Interviewer: The target is a fungal ferroxidase, or possibly one domain of it: MDHLTEYLEEKLDELDVDGSDVEYSLSTCGKSGVLTVKLGDRGTYVINKQPPNKQIWLSSPISGPKRYDYDLDHRVWFYHRDGDLMHDLLNRELRELLGDETISVDLAEQED

The starting design is a 64-residue minibinder: SEELIKKIIKILENGARNIERWKEYAEKDAEDEEEKRIAFEFMKIYLKITAEQVFELLIKLLNQ

In silico complex, binder last:
């Protein structure tokens, strides 16, 4: 989450996207994090980390609800039913929404 | 200004669409109660985000 937040903040600032904002907030109890990526009238991604399940739940303004598990061996977030990778979805959709083919989200967070 | 009103309408449309998608997820795709709870959490998040964005733009509209 920290790497993704920093990358998107830097990238959106670099592109000077009108109306954009990246906000990371902890729950009221401080148990989970919610990353909100506001892209103006293009929509808002909401990414919700669920620590008890070690899952990330993502809401895309384009493709809707997504659920990802972590693959420790390959160090990727994936959907177990079709194998789609979270970083592939983000790169594909953000490149289209922002018109910037250089966007390359790397979610290879090391465990621990 | 007409541009601010258009932005507000778009935000409302996006918020409603996202809330509906998660409502459908909870009804049709969620596999257990935990997944339904998570879907409802997203609905609450989008409601809050939508209200905040609209309110901010309404303030700007009133200050023009």
């Amino acid at each position: 989450m920290d790497h993704l937040t920093e990358y998107l903040e830097e990238k959106l600032d670099e592109l000077d996207v009108d109306g954009s904002d990246v906000e990371y907030s902890l729950s009221t109890c401080g148990k989970s994090g919610v990353l909100t990526v506001k892209l103006g009238d293009r929509g808002t991604y909401v990414i919700n980390k669920q620590p008890p399940n070690k899952q990330i739940w993502l809401s895309s303004p384009i493709s809707g609800p997504k659920r990802y598990d972590y693959d420790l061996d390959h160090r990727v977030w994936f959907y177990h039913r079709d194998g789609d990778l979270m970083h592939d979805l983000l790169n594909r959709e953000l490149r289209e929404l922002l018109g910037d083919e250089t966007i390359s989200v790397d979610l290879a967070e090391q465990e621990d | 200004s007409e541009e601010l009103i258009k932005k507000i309408i778009k935000i409302l449309e996006n918020g409603a669409r996202n809330i509906e998608r998660w409502k459908e997820y909870a009804e049709k795709d969620a596999e257990d109660e935990e997944e339904k709870r998570i879907a409802f959490e997203f609905m609450k998040i989008y409601l809050k985000i939508t209200a905040e964005q609209v309110f901010e733009l309404l303030i700007k509209l009133l200050n023009q």

How does it sit?

Designer: Every structure and binding effect here is computed, not measured. Two binder helices lie against the target's strands and a neighboring loop. From the first helix, R17 and R21 hydrogen-bond to that loop's backbone, while W22 and Y25 rest on target W57 and P65. From the second, I38, F42, I45 and Y46 cover the strands. Binder E31 and E35 form salt bridges with target R67.

Interviewer: The first step is E35K with I45V, both in the second helix. Is predicted binding worse or better?

Designer: Much worse. Binder K35 loses the salt bridge to target R67 and only grazes W57, while the shorter V45 keeps target V46 but loses V34. Binder E34 gains a hydrogen bond to target N53. Putting a positive charge near arginine is a plausible cause, though the mutations come together.

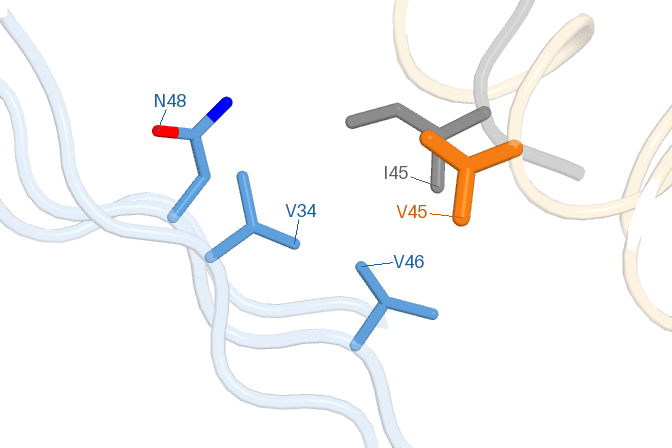
I45V near target V34, V46 and N48, with the old side chain gray, the new one orange and target residues blue. These views use one predicted model apiece and draw its polar contacts as dashes; some don't hold up in repeat predictions, and the text doesn't count them.

Interviewer: Is E34L, in the same helix, a predicted upgrade over the running best?

Designer: No, it's a sideways move. Leucine settles against target N53, which glutamate only brushed, but a greasy contact with a polar side chain probably offers little.

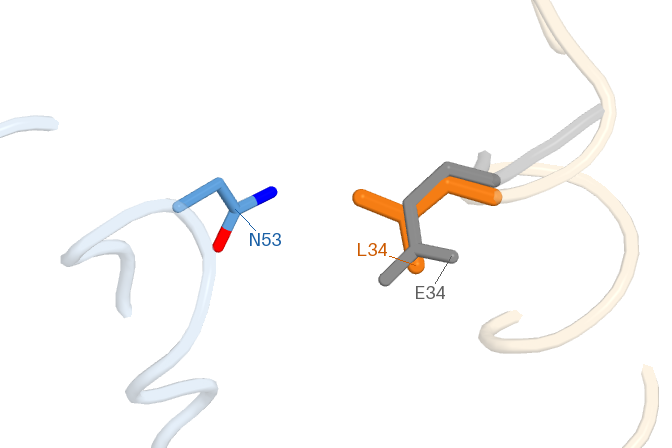
E34L beside target N53.

Interviewer: Do Y25I and E35N together tend to improve or spoil modelled binding?

Designer: They tend to spoil it. Binder I25 keeps target P65 but loses W57, and neutral N35 gives up the salt bridge to target R67. Either loss could outweigh the new hydrogen bond from binder R37 to target Q50.

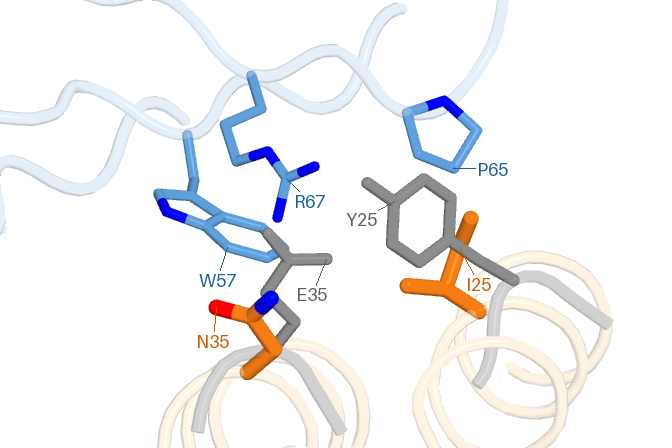
Y25I and E35N with target W57, P65 and R67.

Interviewer: True or false: I45V with Q53M is predicted to bind less tightly than the running best.

Designer: False; binding is roughly equal. Binder V45 again loses target V34, while M53, farther along the second helix, lies against target K38 and G40. Unless methionine masks a penalty, this points to E35K as the main problem in the first step.

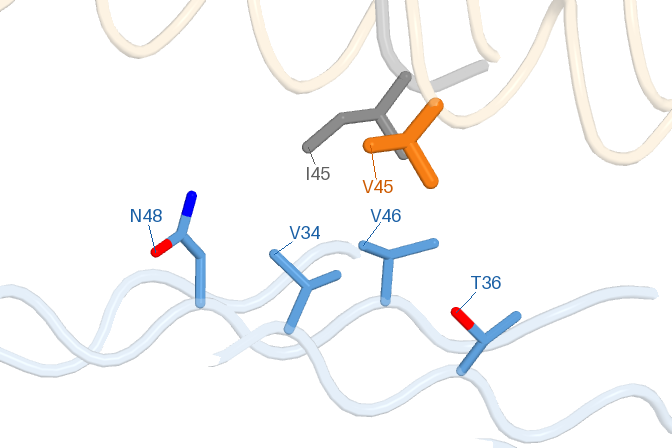
I45V near target V34, T36, V46 and N48.

Interviewer: Pick the word for predicted binding with R21W and Y46F: stronger or weaker?

Designer: Neither; about equal. Binder W21 trades backbone hydrogen bonds to target S60, P61 and I62 for contact along S63, G64 and P65. Without a hydroxyl, binder F46 loses its bonds to target T44 and S59 but still covers V46 and S59. Nonpolar contact may offset the missing bonds.

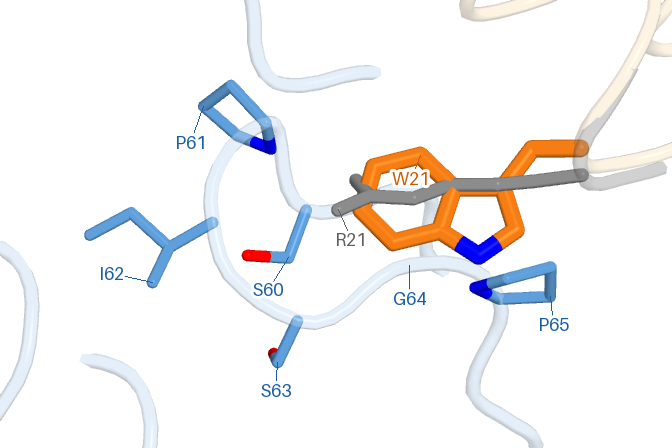
R21W along the target loop from S60 to P65.

Interviewer: Is binding expected to be worse or better with N18Q and Y25F, in the first helix?

Designer: Better, so both are carried forward. Binder Q18 skims target S59, S60 and P61 much as asparagine did. Binder F25 stays on target W57 and P65 and adds R67. A ring without its hydroxyl may fit there more closely, but neither mutation can take the credit alone.

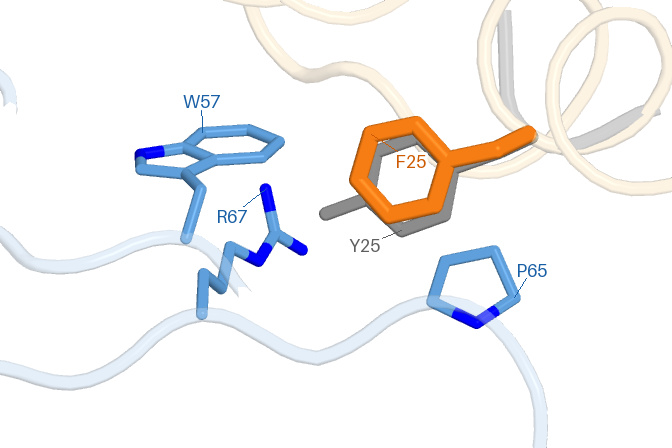
Y25F with target W57, P65 and R67.

Interviewer: Is R21H with I38F a predicted upgrade over the new running best?

Designer: No, it's a downgrade. The shorter H21 loses the hydrogen bonds to the target loop, while binder F38 meets target Q50 and W57 as isoleucine did. Binder E31 also loses its bridge to target R67, and binder E41 its bond to target N48. Since W21 was tolerated without the loop bonds, the bulk of F38 may contribute.

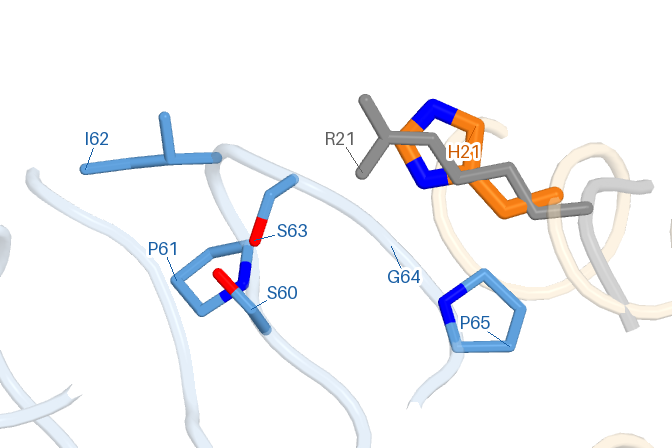
R21H along the target loop from S60 to P65.

Interviewer: Does E35M with F42L tend to improve or spoil predicted binding?

Designer: It spoils it badly. Binder M35 still touches target W57 and R67 but cannot form a salt bridge. Binder L42 keeps target N48 and W57 while losing V46, L58 and S59, and several polar links elsewhere go too. Charge pairing and central packing suffer together, so both may matter.

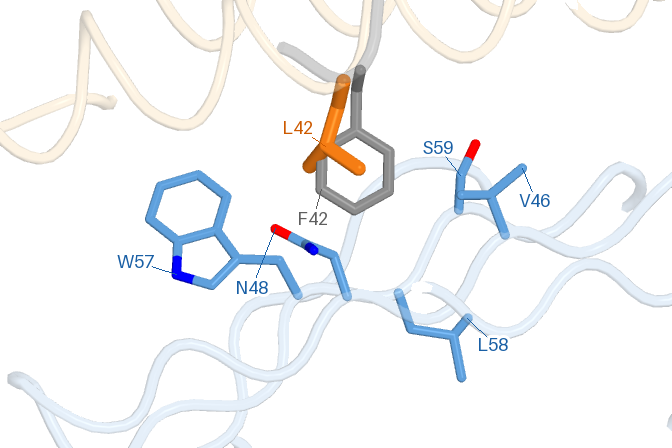
F42L with target V46, N48, W57, L58 and S59.

Interviewer: True or false: R21E with I45Y binds less tightly in the model than the running best.

Designer: False; binding is roughly equal. Binder E21 loses the hydrogen bonds to the target loop, while Y45 keeps target V34 and V46 and adds a hydrogen bond to N48. Either the changes cancel or those loop bonds are dispensable.

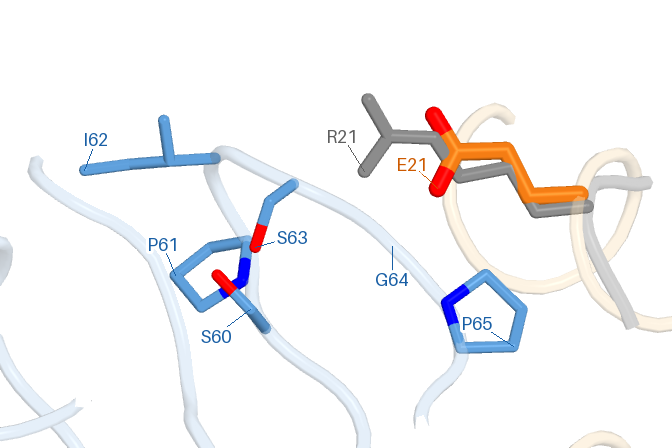
R21E along the target loop from S60 to P65.

Interviewer: For Q53L, is expected binding stronger or weaker?

Designer: About equal. Binder Q53 only brushes target K38 and T44, and leucine only brushes K38, so there seems little to gain or lose.

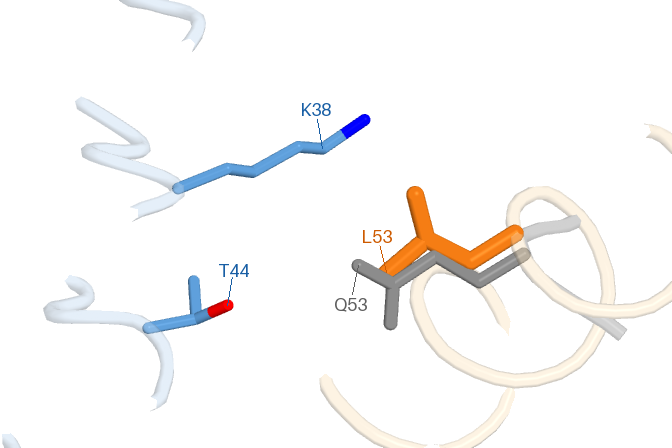
Q53L near target K38 and T44.

Interviewer: Is predicted binding worse or better with E34T and F42A?

Designer: Much worse. Binder position 34 remains marginal, but A42 has no lasting contact where phenylalanine spanned target V46, N48, W57, L58 and S59. Binder E41 also loses its bond to target N48. A gap in the middle of the interface is the likely cause.

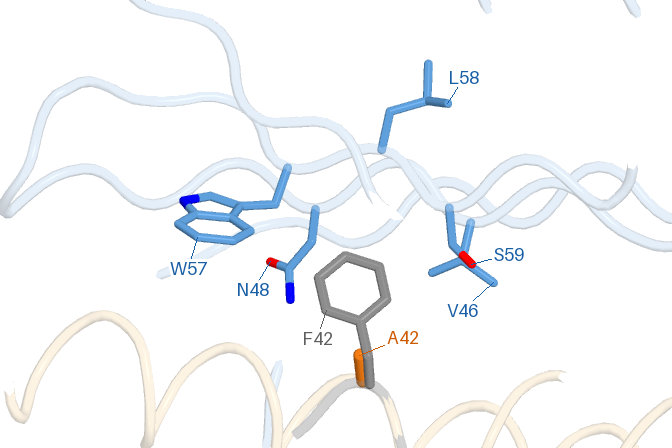
F42A with target V46, N48, W57, L58 and S59.

Interviewer: Is D29Q, in the first helix, an upgrade for modelled binding?

Designer: No, it's a sideways move. Both side chains scarcely reach target R67, so this charge probably contributes little.

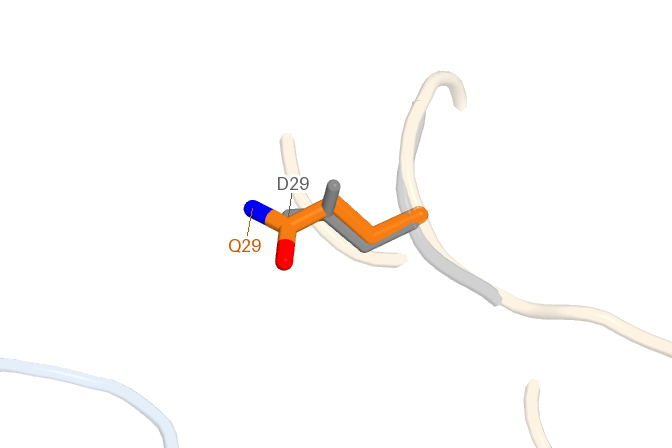
D29Q, with no target residue near enough to be drawn.

Interviewer: Does E31S, in the loop between the helices, tend to improve or spoil predicted binding?

Designer: It seems to do neither. Serine gives up salt bridges to target R67 and R81, and binder E41 loses its bond to target N48, while binder Q18 gains one to the backbone of target S60. Those bridges may be worth little because water competes for them.

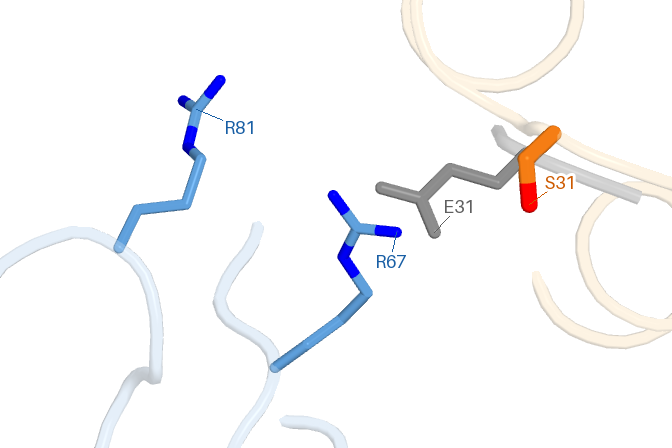
E31S near target R67 and R81.

Interviewer: True or false: E35N with F42L is expected to bind less tightly than the running best.

Designer: True, far less tightly. The binder's placement is too uncertain to read contacts from. Still, the outcome echoes the earlier step that removed both the acid at binder position 35 and the ring at 42.

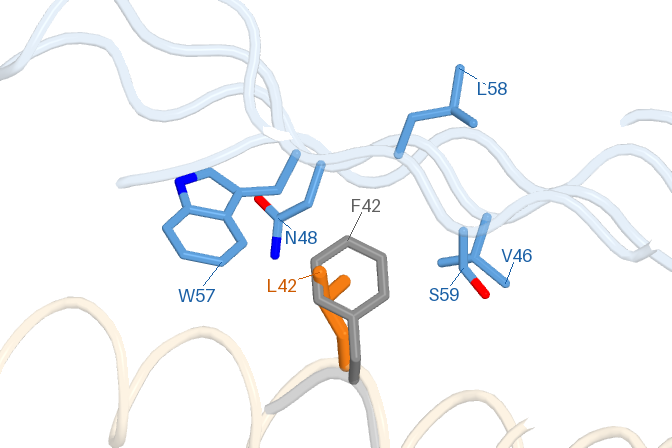
F42L with target V46, N48, W57, L58 and S59.

Interviewer: With I38M and F42W, is predicted binding stronger or weaker?

Designer: Weaker. Binder W42 keeps phenylalanine's contacts and adds target I47, and binder D29 gains bridges to target R67 and R81. However, binder M38, I45 and I49 lose target Q50, V34 and T36, respectively. The larger ring may prop its neighbors away, though M38 could share the blame.

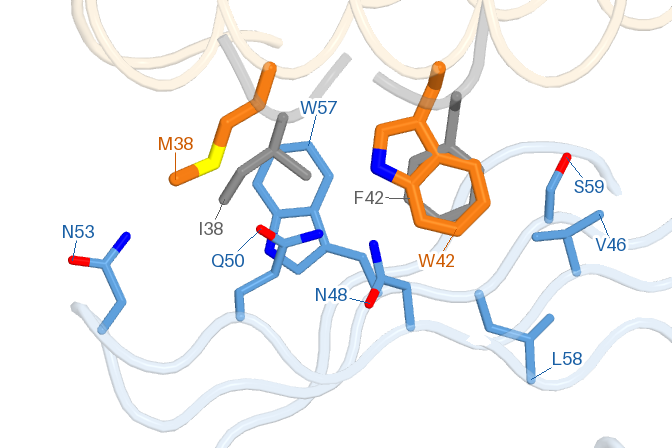
F42W and I38M with target V46, N48, Q50, N53, W57, L58 and S59.

Interviewer: Is modelled binding worse or better with I49T, in the second helix?

Designer: Better, and it joins the running best. Binder position 49 shifts its contact from target T36 to K38. Binder K10 now meets target D41, and binder Q18 bonds to the backbone of target S60. A smaller, more polar side chain may suit the lysine and let the helices settle.

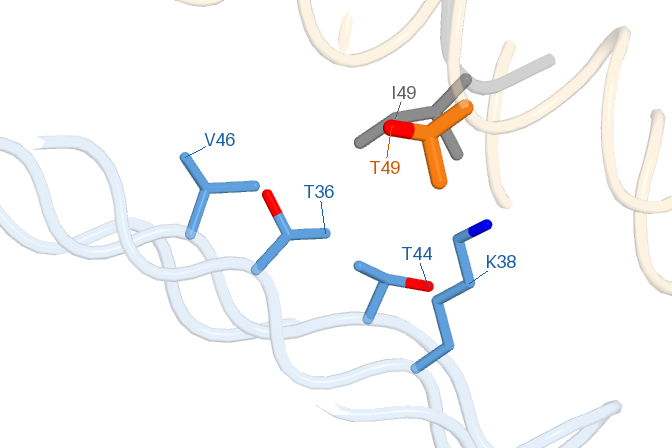
I49T near target T36, K38, T44 and V46.

Interviewer: Is E34Y with F42M a predicted upgrade over that running best?

Designer: Yes, it's an upgrade, and both are kept. Binder Y34 hydrogen-bonds to target N53, where glutamate only grazed Q50. Binder M42 holds target V46, N48 and W57, exchanging S59 for L58. Long, flexible methionine may fill this site better than branched leucine, but its effect cannot be separated from the tyrosine's.

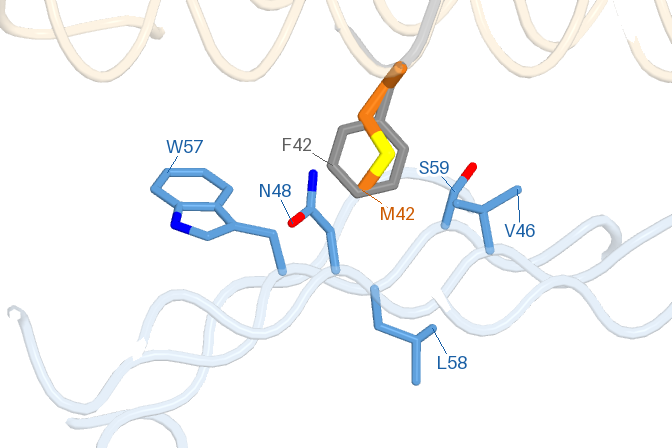
F42M with target V46, N48, W57, L58 and S59.

Interviewer: Which design is best overall?

Designer: That last one, with N18Q, Y25F, E34Y, F42M and I49T. It has a confidently modelled interface and is predicted to bind far better than the start: SEELIKKIIKILENGARQIERWKEFAEKDAEDEYEKRIAFEMMKIYLKTTAEQVFELLIKLLNQ

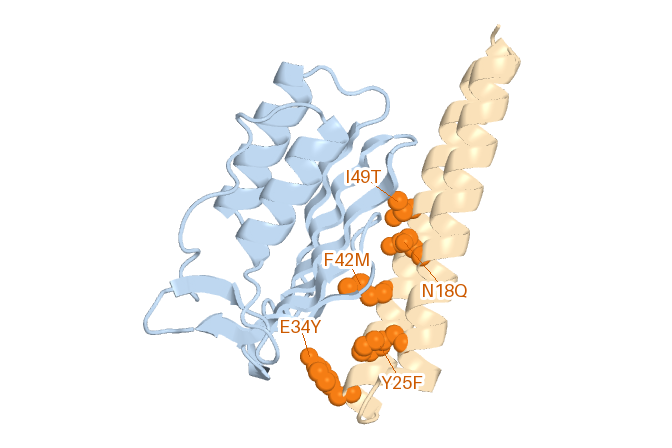
The whole final complex, with the target pale blue, the binder pale orange and side chains that differ from the start as orange spheres.

Interviewer: What does this target want from a binder?

Designer: The predictions favor nonpolar cover over target V46, W57 and P65. That means an aromatic ring at binder position 25 and methionine or phenylalanine at 42, supported by W22, which is never varied, and I38. They favor glutamate at binder position 35 facing target R67, threonine at 49 beside target K38, and possibly a hydrogen-bonding tyrosine at 34 reaching target N53.

Binder positions 29, 31, 45 and 53 look tolerant, and 21 accepts some replacements. Avoid losing the acid at 35, or putting alanine, leucine or tryptophan at 42: every such design is predicted to bind worse, though each also carries a second mutation.